Mutations in a nanobody designed against 7,8-dihydroneopterin aldolase

The target is 7,8-dihydroneopterin aldolase from Actinomycetota: MTDSITLTGLRVNAHHGVYDFEKENGQDFVIDVTVWLDLLQAAASDDVTQTIHYGTLAEEVAAAAAHNPVDLIETVAERIAKVVLAHPPALRVQVTVHKPQAPISVPFTDVAVQITRSRP

The starting nanobody, numbered sequentially along its chain, is: QVQLQESGGGLVQAGGSLRLSCAASGGTISNNAMAWFRQAPGKAREFAAGISADGGSTDYEDSVKGRFTISRDNAKNTMYLQMNSLKPEDTAVYYCAARPSPSELFLDDRSLYYYWGKGTQVTVSS

The two are predicted to dock like this:
Amino acid sequence: MTDSITLTGLRVNAHHGVYDFEKENGQDFVIDVTVWLDLLQAAASDDVTQTIHYGTLAEEVAAAAAHNPVDLIETVAERIAKVVLAHPPALRVQVTVHKPQAPISVPFTDVAVQITRSRP
Amino acid sequence: QVQLQESGGGLVQAGGSLRLSCAASGGTISNNAMAWFRQAPGKAREFAAGISADGGSTDYEDSVKGRFTISRDNAKNTMYLQMNSLKPEDTAVYYCAARPSPSELFLDDRSLYYYWGKGTQVTVSS
Repeated sequence: MTDSITLTGLRVNAHHGVYDFEKENGQDFVIDVTVWLDLLQAAASDDVTQTIHYGTLAEEVAAAAAHNPVDLIETVAERIAKVVLAHPPALRVQVTVHKPQAPISVPFTDVAVQITRSRP
Repeated sequence: QVQLQESGGGLVQAGGSLRLSCAASGGTISNNAMAWFRQAPGKAREFAAGISADGGSTDYEDSVKGRFTISRDNAKNTMYLQMNSLKPEDTAVYYCAARPSPSELFLDDRSLYYYWGKGTQVTVSS
């Protein structure tokens, strides 16, 4: 399956992290999502019920990234994957969670976790 | 925002029955999958039962399966938990929860539920 919907650069302020200052102050995270699904039927019928509404998807991903602070961005990514896979047409999802303000002692541009999950 | 309020808790003898209700206000729950979680003293909040938005799919934790029945009435904006053959081990605070997805997938995943009631105490005596 090669058909997909992508959401790129979804910016969310949230309080994930292991350090107290991260939990108190928050920081920006950037979310990328690719979801694989069969788009043939939606395109053939012009029927939104045969696909995933990407506006709704974006709102759901943003909410999942903002709620229930956790220590690890791995946990955030896993939660987002479940949110996407809860859409019946979704077969497979790749989630990338960027933490560009991570408190890392060496110079860097970005750090991210990327996971790929399939419908259970 | 959706607000949830549980009712129907109380003290009951082992083997008895209780029916919990979860009334929603400030929004409709007709597009939300919902669940009951419970927290016994000294334990984590655990999944008890879940239901899809249309009521067509349900899931139960193994220890309550066959004894508890989750249901919903979307016209009344309310979810229910019928608890039969109650055991002392069922003693807990029971919380209703809603998530912004109608889907039957991952009904047992606590992290997907954003709206929570304050809980109602159920105590089952020997």

No measurement enters this account; every structure and every effect on binding is predicted.

The variant P102→V, in the binder's CDR3 loop, is predicted to enhance affinity. The starting design has no reliable placement on the target, whereas V102 rests against target T56 and forms a backbone hydrogen bond to target E60, both helical residues. Proline restricts the backbone and lacks an amide hydrogen, so valine may free the loop to make this bond. The variant becomes the working design.

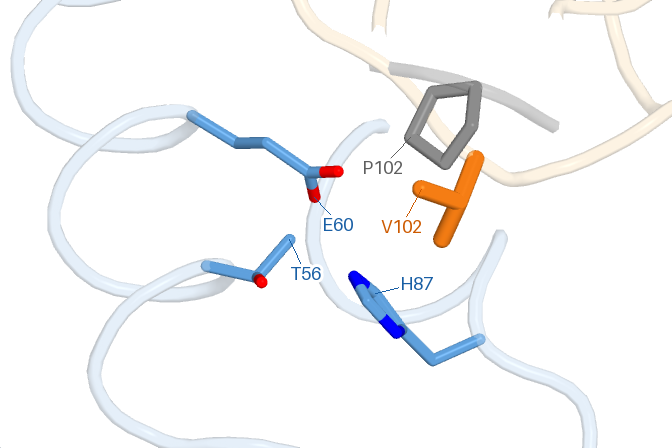
P102→V near target T56, E60 and H87, with the old binder laid onto the new pose, the old side chain gray, the new one orange and target residues blue. Here and below, any dashes link polar atoms that lie close in one sampled model; a bond that most other predictions lack is treated as absent in the text.

The predicted effect of Y115→K, also in CDR3, is weaker binding. The tyrosine lies against H67 in a target loop, and with lysine the binder can no longer be placed with confidence. A flexible, charged chain is probably a poor substitute for a flat ring beside histidine. Y115 is retained.

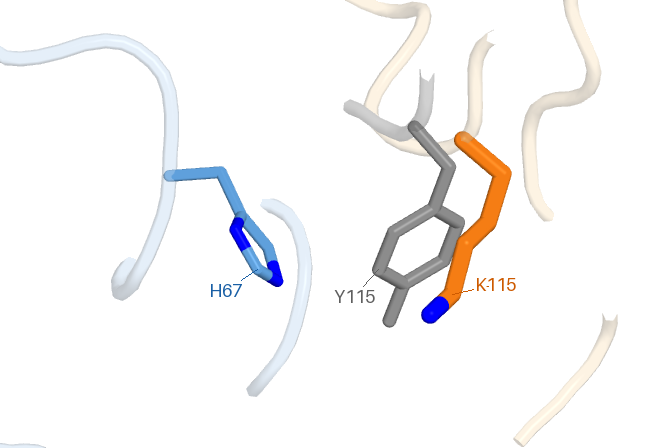
Y115→K beside target H67.

In the model, S103→W appears to hurt binding. The CDR3 serine touches target A86 and hydrogen-bonds to its backbone, while the tryptophan variant has no dependable pose. A large indole may simply not fit so close to the target's main chain, and the mutation is dropped.

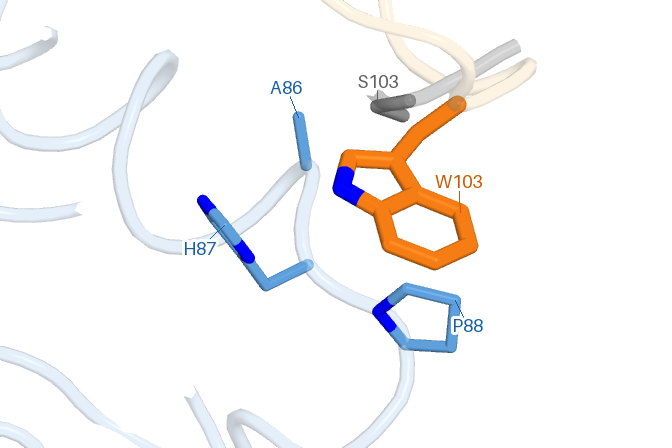
S103→W near target A86, H87 and P88.

With L112→V + Y114→W in place, predicted binding falls sharply. In the working design, these CDR3 residues cover two patches: L112 meets target R79 and K82, and Y114 meets target A63, A64 and H67. The variant's position on the target is uncertain. Valine may reach too little and tryptophan may crowd its site, but their effects cannot be separated, and neither is kept.

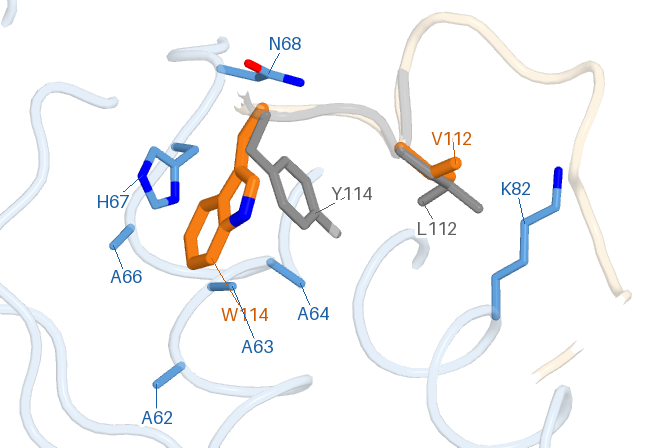
L112→V + Y114→W laid onto the earlier design's pose, with target residues including A63, A64, H67 and K82.

The calculations indicate that S111→E favors complex formation. Serine and glutamate at this CDR3 position make the same backbone hydrogen bond to N68 in a target loop, so the contacts do not explain the gain. E111 joins the working design.

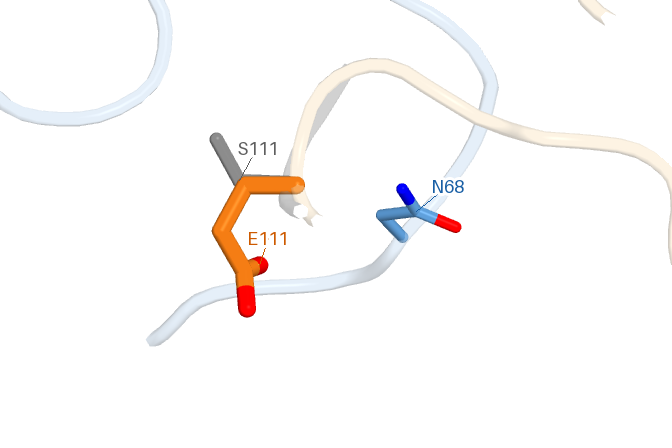
S111→E beside target N68.

For the reversion V102→P, the computed verdict is much worse binding. The contact with target T56 and the backbone bond to target E60 give way to an unresolved pose, as in the starting design. Proline thus seems ill suited to this position whether binder residue 111 is serine or glutamate. V102 stays.

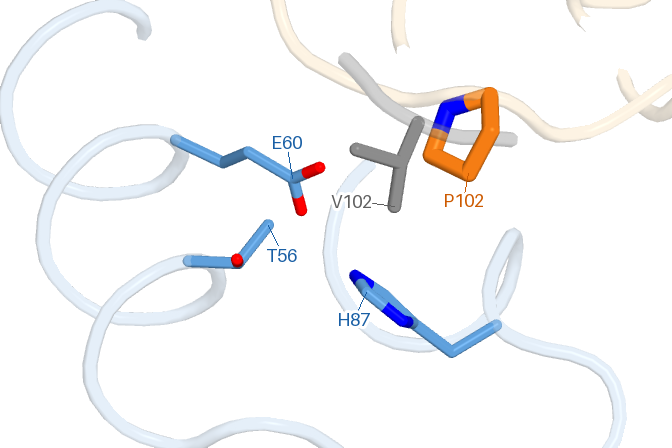
V102→P near target T56, E60 and H87.

The variant P100→L is predicted to lower affinity greatly. This CDR3 proline sits against helical A63 of the target, and with leucine no convincing complex emerges. A branched hydrocarbon may be a poor match for a site bordered by the target's acidic E59 and E60, although altered loop shape could also contribute. The mutation is discarded.

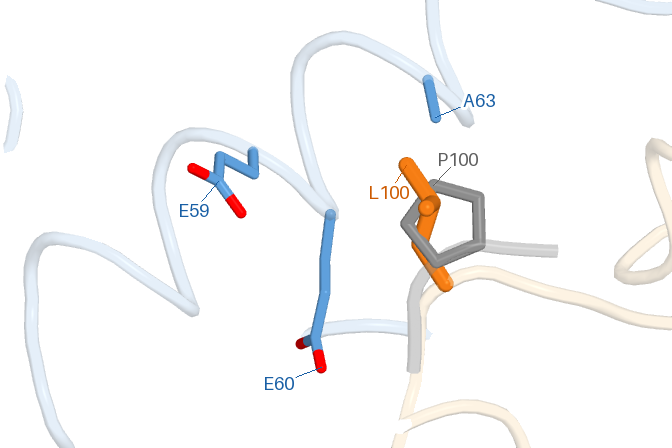
P100→L near target E59, E60 and A63.

L112→G is expected to make binding far weaker. Leucine lies against target R79 and K82, whose long side chains offer hydrocarbon surface beneath their charged tips. Glycine has nothing with which to cover that surface, which may be why the model finds no settled pose. L112 is retained.

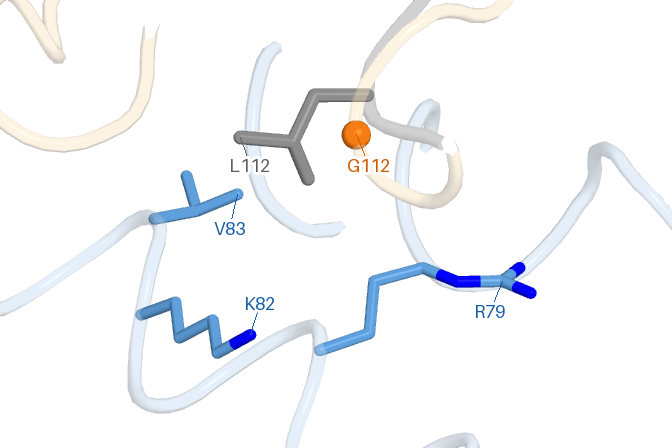
L112→G near target R79, K82 and V83.

L112→D also appears, by calculation, to hurt binding badly. An acid might seem a natural partner for target R79 and K82, yet leucine's contacts with them are replaced only by an uncertain placement. The site seems to call for nonpolar packing more than for an opposite charge, and the working design is unchanged.

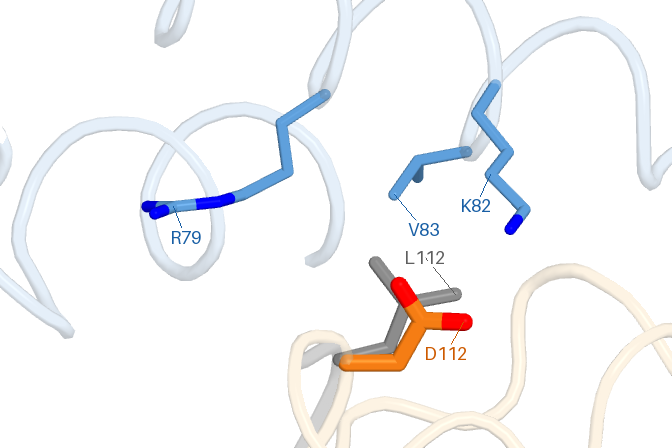
L112→D laid onto the earlier design's pose, near target R79, K82 and V83.

With P100→K + L105→G in CDR3, predicted binding rises markedly. K100 lies against target E59 instead of the A63 that proline touched, bringing a positive charge to an acidic stretch of helix. G105 exchanges leucine's packing against target A86 for a hydrogen bond between the two backbones, perhaps because glycine allows a closer approach. Elsewhere, binder S103 gains contact with target H87 and binder F106 with target L85, while binder Y114 loses target A64. Neither mutation can be credited alone, and both enter the working design.

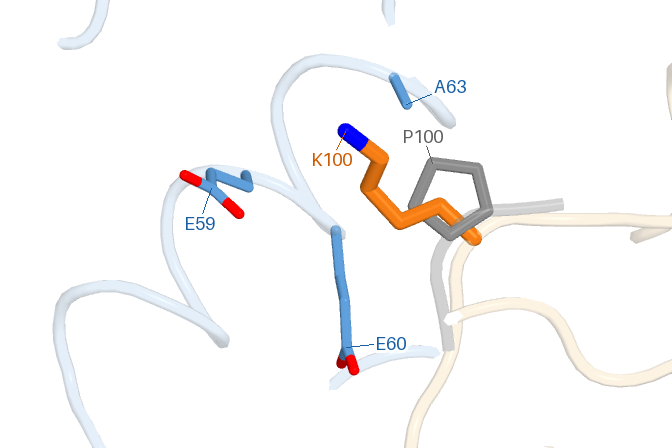
P100→K near target E59, E60 and A63.

The calculations indicate that Y115→F is roughly neutral toward complex formation. Phenylalanine rests against target H67 just as tyrosine does. Taken with the lysine result, this suggests that the ring matters and the hydroxyl is dispensable. Without a clear gain, the working design keeps Y115.

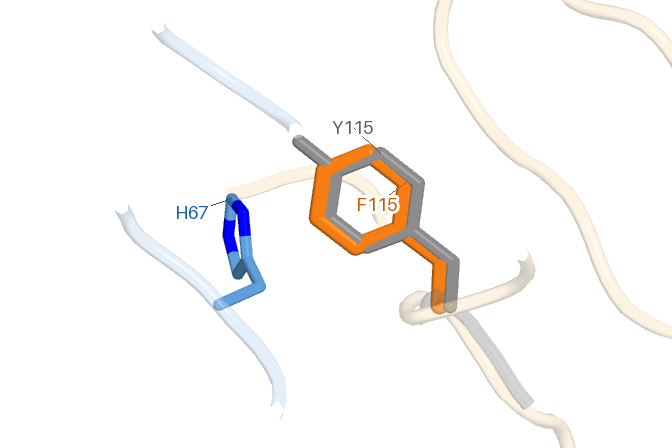
Y115→F beside target H67.

For L112→Y + Y114→H, the predicted verdict is much poorer binding. In the working design, L112 now touches target K82, and Y114 touches target A63 and H67; the variant cannot be positioned reliably. Tyrosine may be too bulky for the leucine site, or histidine too short for the tyrosine site, but the pair does not reveal which. Both are dropped.

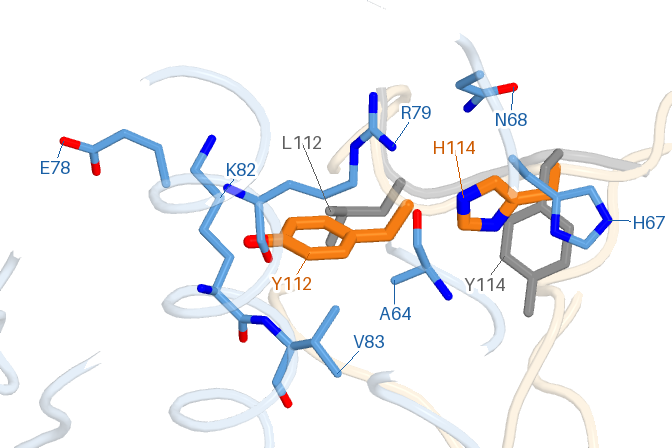
L112→Y + Y114→H laid onto the earlier design's pose, with target residues including H67, R79 and K82.

The variant S103→G is predicted to raise affinity. Serine hydrogen-bonds to the backbone of target A86 and touches A86 and H87, whereas glycine only grazes target E60, A86 and H87. Its binder neighbor E104, however, gains a backbone-to-backbone hydrogen bond with A86. Removing the side chain plausibly lets the loop settle closer, which would also fit the poor result with tryptophan. G103 is carried forward.

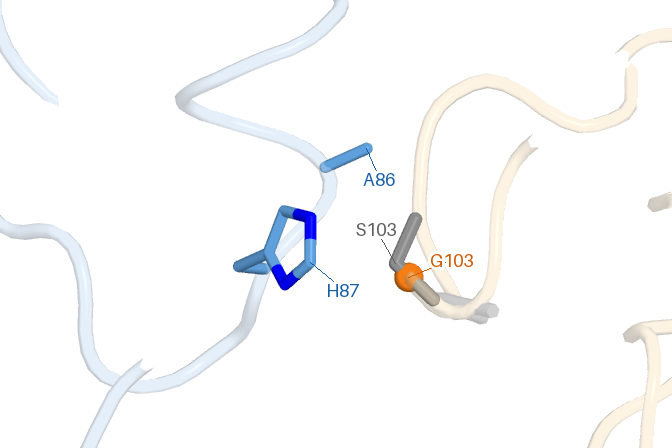
S103→G near target A86 and H87.

The predicted effect of G105→Q + F106→L in CDR3 is far weaker binding. Q105 only brushes target A86, losing glycine's backbone bond, and L106 keeps phenylalanine's contacts with target K82 and A86 but not L85. Binder E104 loses its backbone bond to A86 and its contact with target P88, while binder L112 trades target K82 for V83. A new salt bridge from binder K100 to target E59 and a contact from binder V102 to target E60 apparently do not compensate. The lost backbone pairing is a plausible cause, though neither mutation is tested alone. The working design keeps G105 and F106.

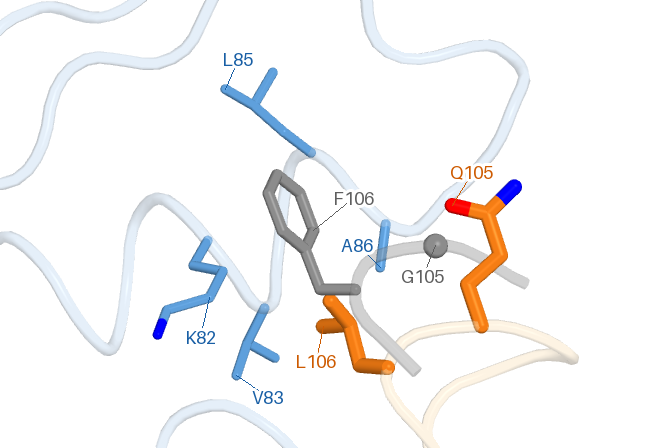
G105→Q + F106→L near target K82, V83, L85 and A86.

Y114→F appears to harm modelled binding severely. Tyrosine lies against target A63 and H67, and removing only its hydroxyl leaves the pose in doubt. That group therefore seems important here, unlike at binder position 115, but the contacts show no hydrogen bond to explain why. Y114 is retained.

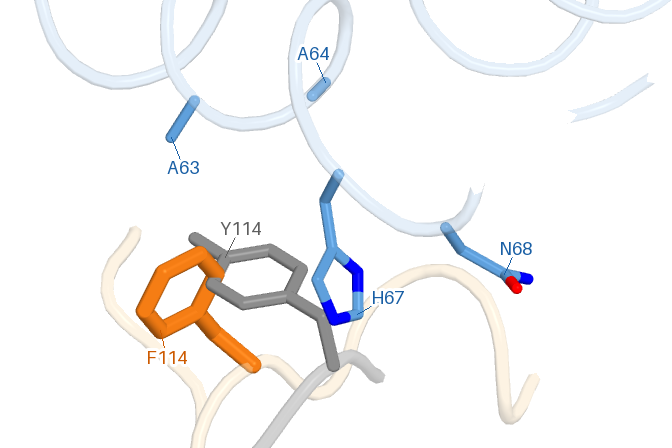
Y114→F near target A63, A64, H67 and N68.

With E111→T in place, predicted binding stays about level. Threonine preserves the backbone hydrogen bond to target N68, which suggests that a negative charge is not needed here, though it leaves the earlier advantage over serine unexplained. E111 remains.

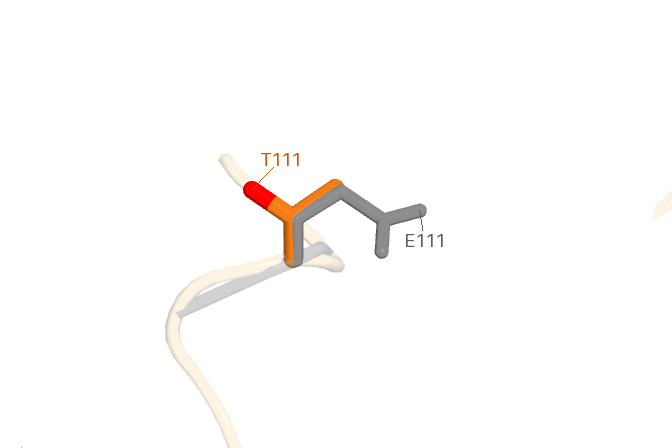
E111→T, with no target residue near enough to be drawn.

The best design overall carries P100→K + P102→V + S103→G + L105→G + S111→E. It has a confidently modelled interface and is predicted to bind far better than the starting nanobody.

Its sequence is: QVQLQESGGGLVQAGGSLRLSCAASGGTISNNAMAWFRQAPGKAREFAAGISADGGSTDYEDSVKGRFTISRDNAKNTMYLQMNSLKPEDTAVYYCAARKSVGEGFLDDRELYYYWGKGTQVTVSS

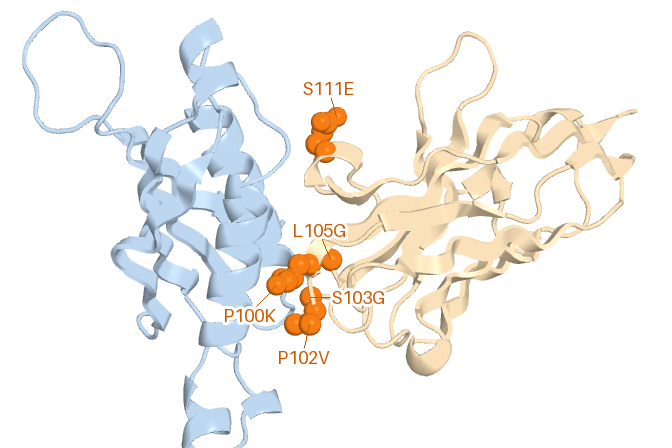
The whole final complex, with the target pale blue, the binder pale orange and the side chains that differ from the start as orange spheres.

The predictions favor a binder whose CDR3 spans the target's helical surface and the adjoining loops. Along target T56, E59 and E60, they favor valine at binder position 102, with its backbone bond to E60, and lysine at 100, although the lysine is supported only together with G105. Around target A86, they favor room for main-chain pairing: glycines at binder positions 103 and 105 accompany backbone bonds from E104 and G105, and E104 also touches target P88.

Near target R79, K82 and L85, the favored binder has leucine at 112 and phenylalanine at 106 for nonpolar packing, with D109 forming a salt bridge to K82. At target A63 and H67, it has tyrosine specifically at 114, while either tyrosine or phenylalanine serves at 115. Target N68 is held by backbone bonds from binder Y113 and position 111, where glutamate and threonine do about equally well. Binder E104, D109 and Y113 are never varied, so their side-chain preferences remain open.

In the binder, the predictions argue against leucine at 100, proline at 102, bulk at 103, glycine or aspartate at 112, phenylalanine at 114 and lysine at 115. They also disfavor the paired changes tried at L112 and Y114, and at G105 and F106. Above all, they favor preserving the backbone bonds and close packing, for which an added opposite charge appears to be no substitute.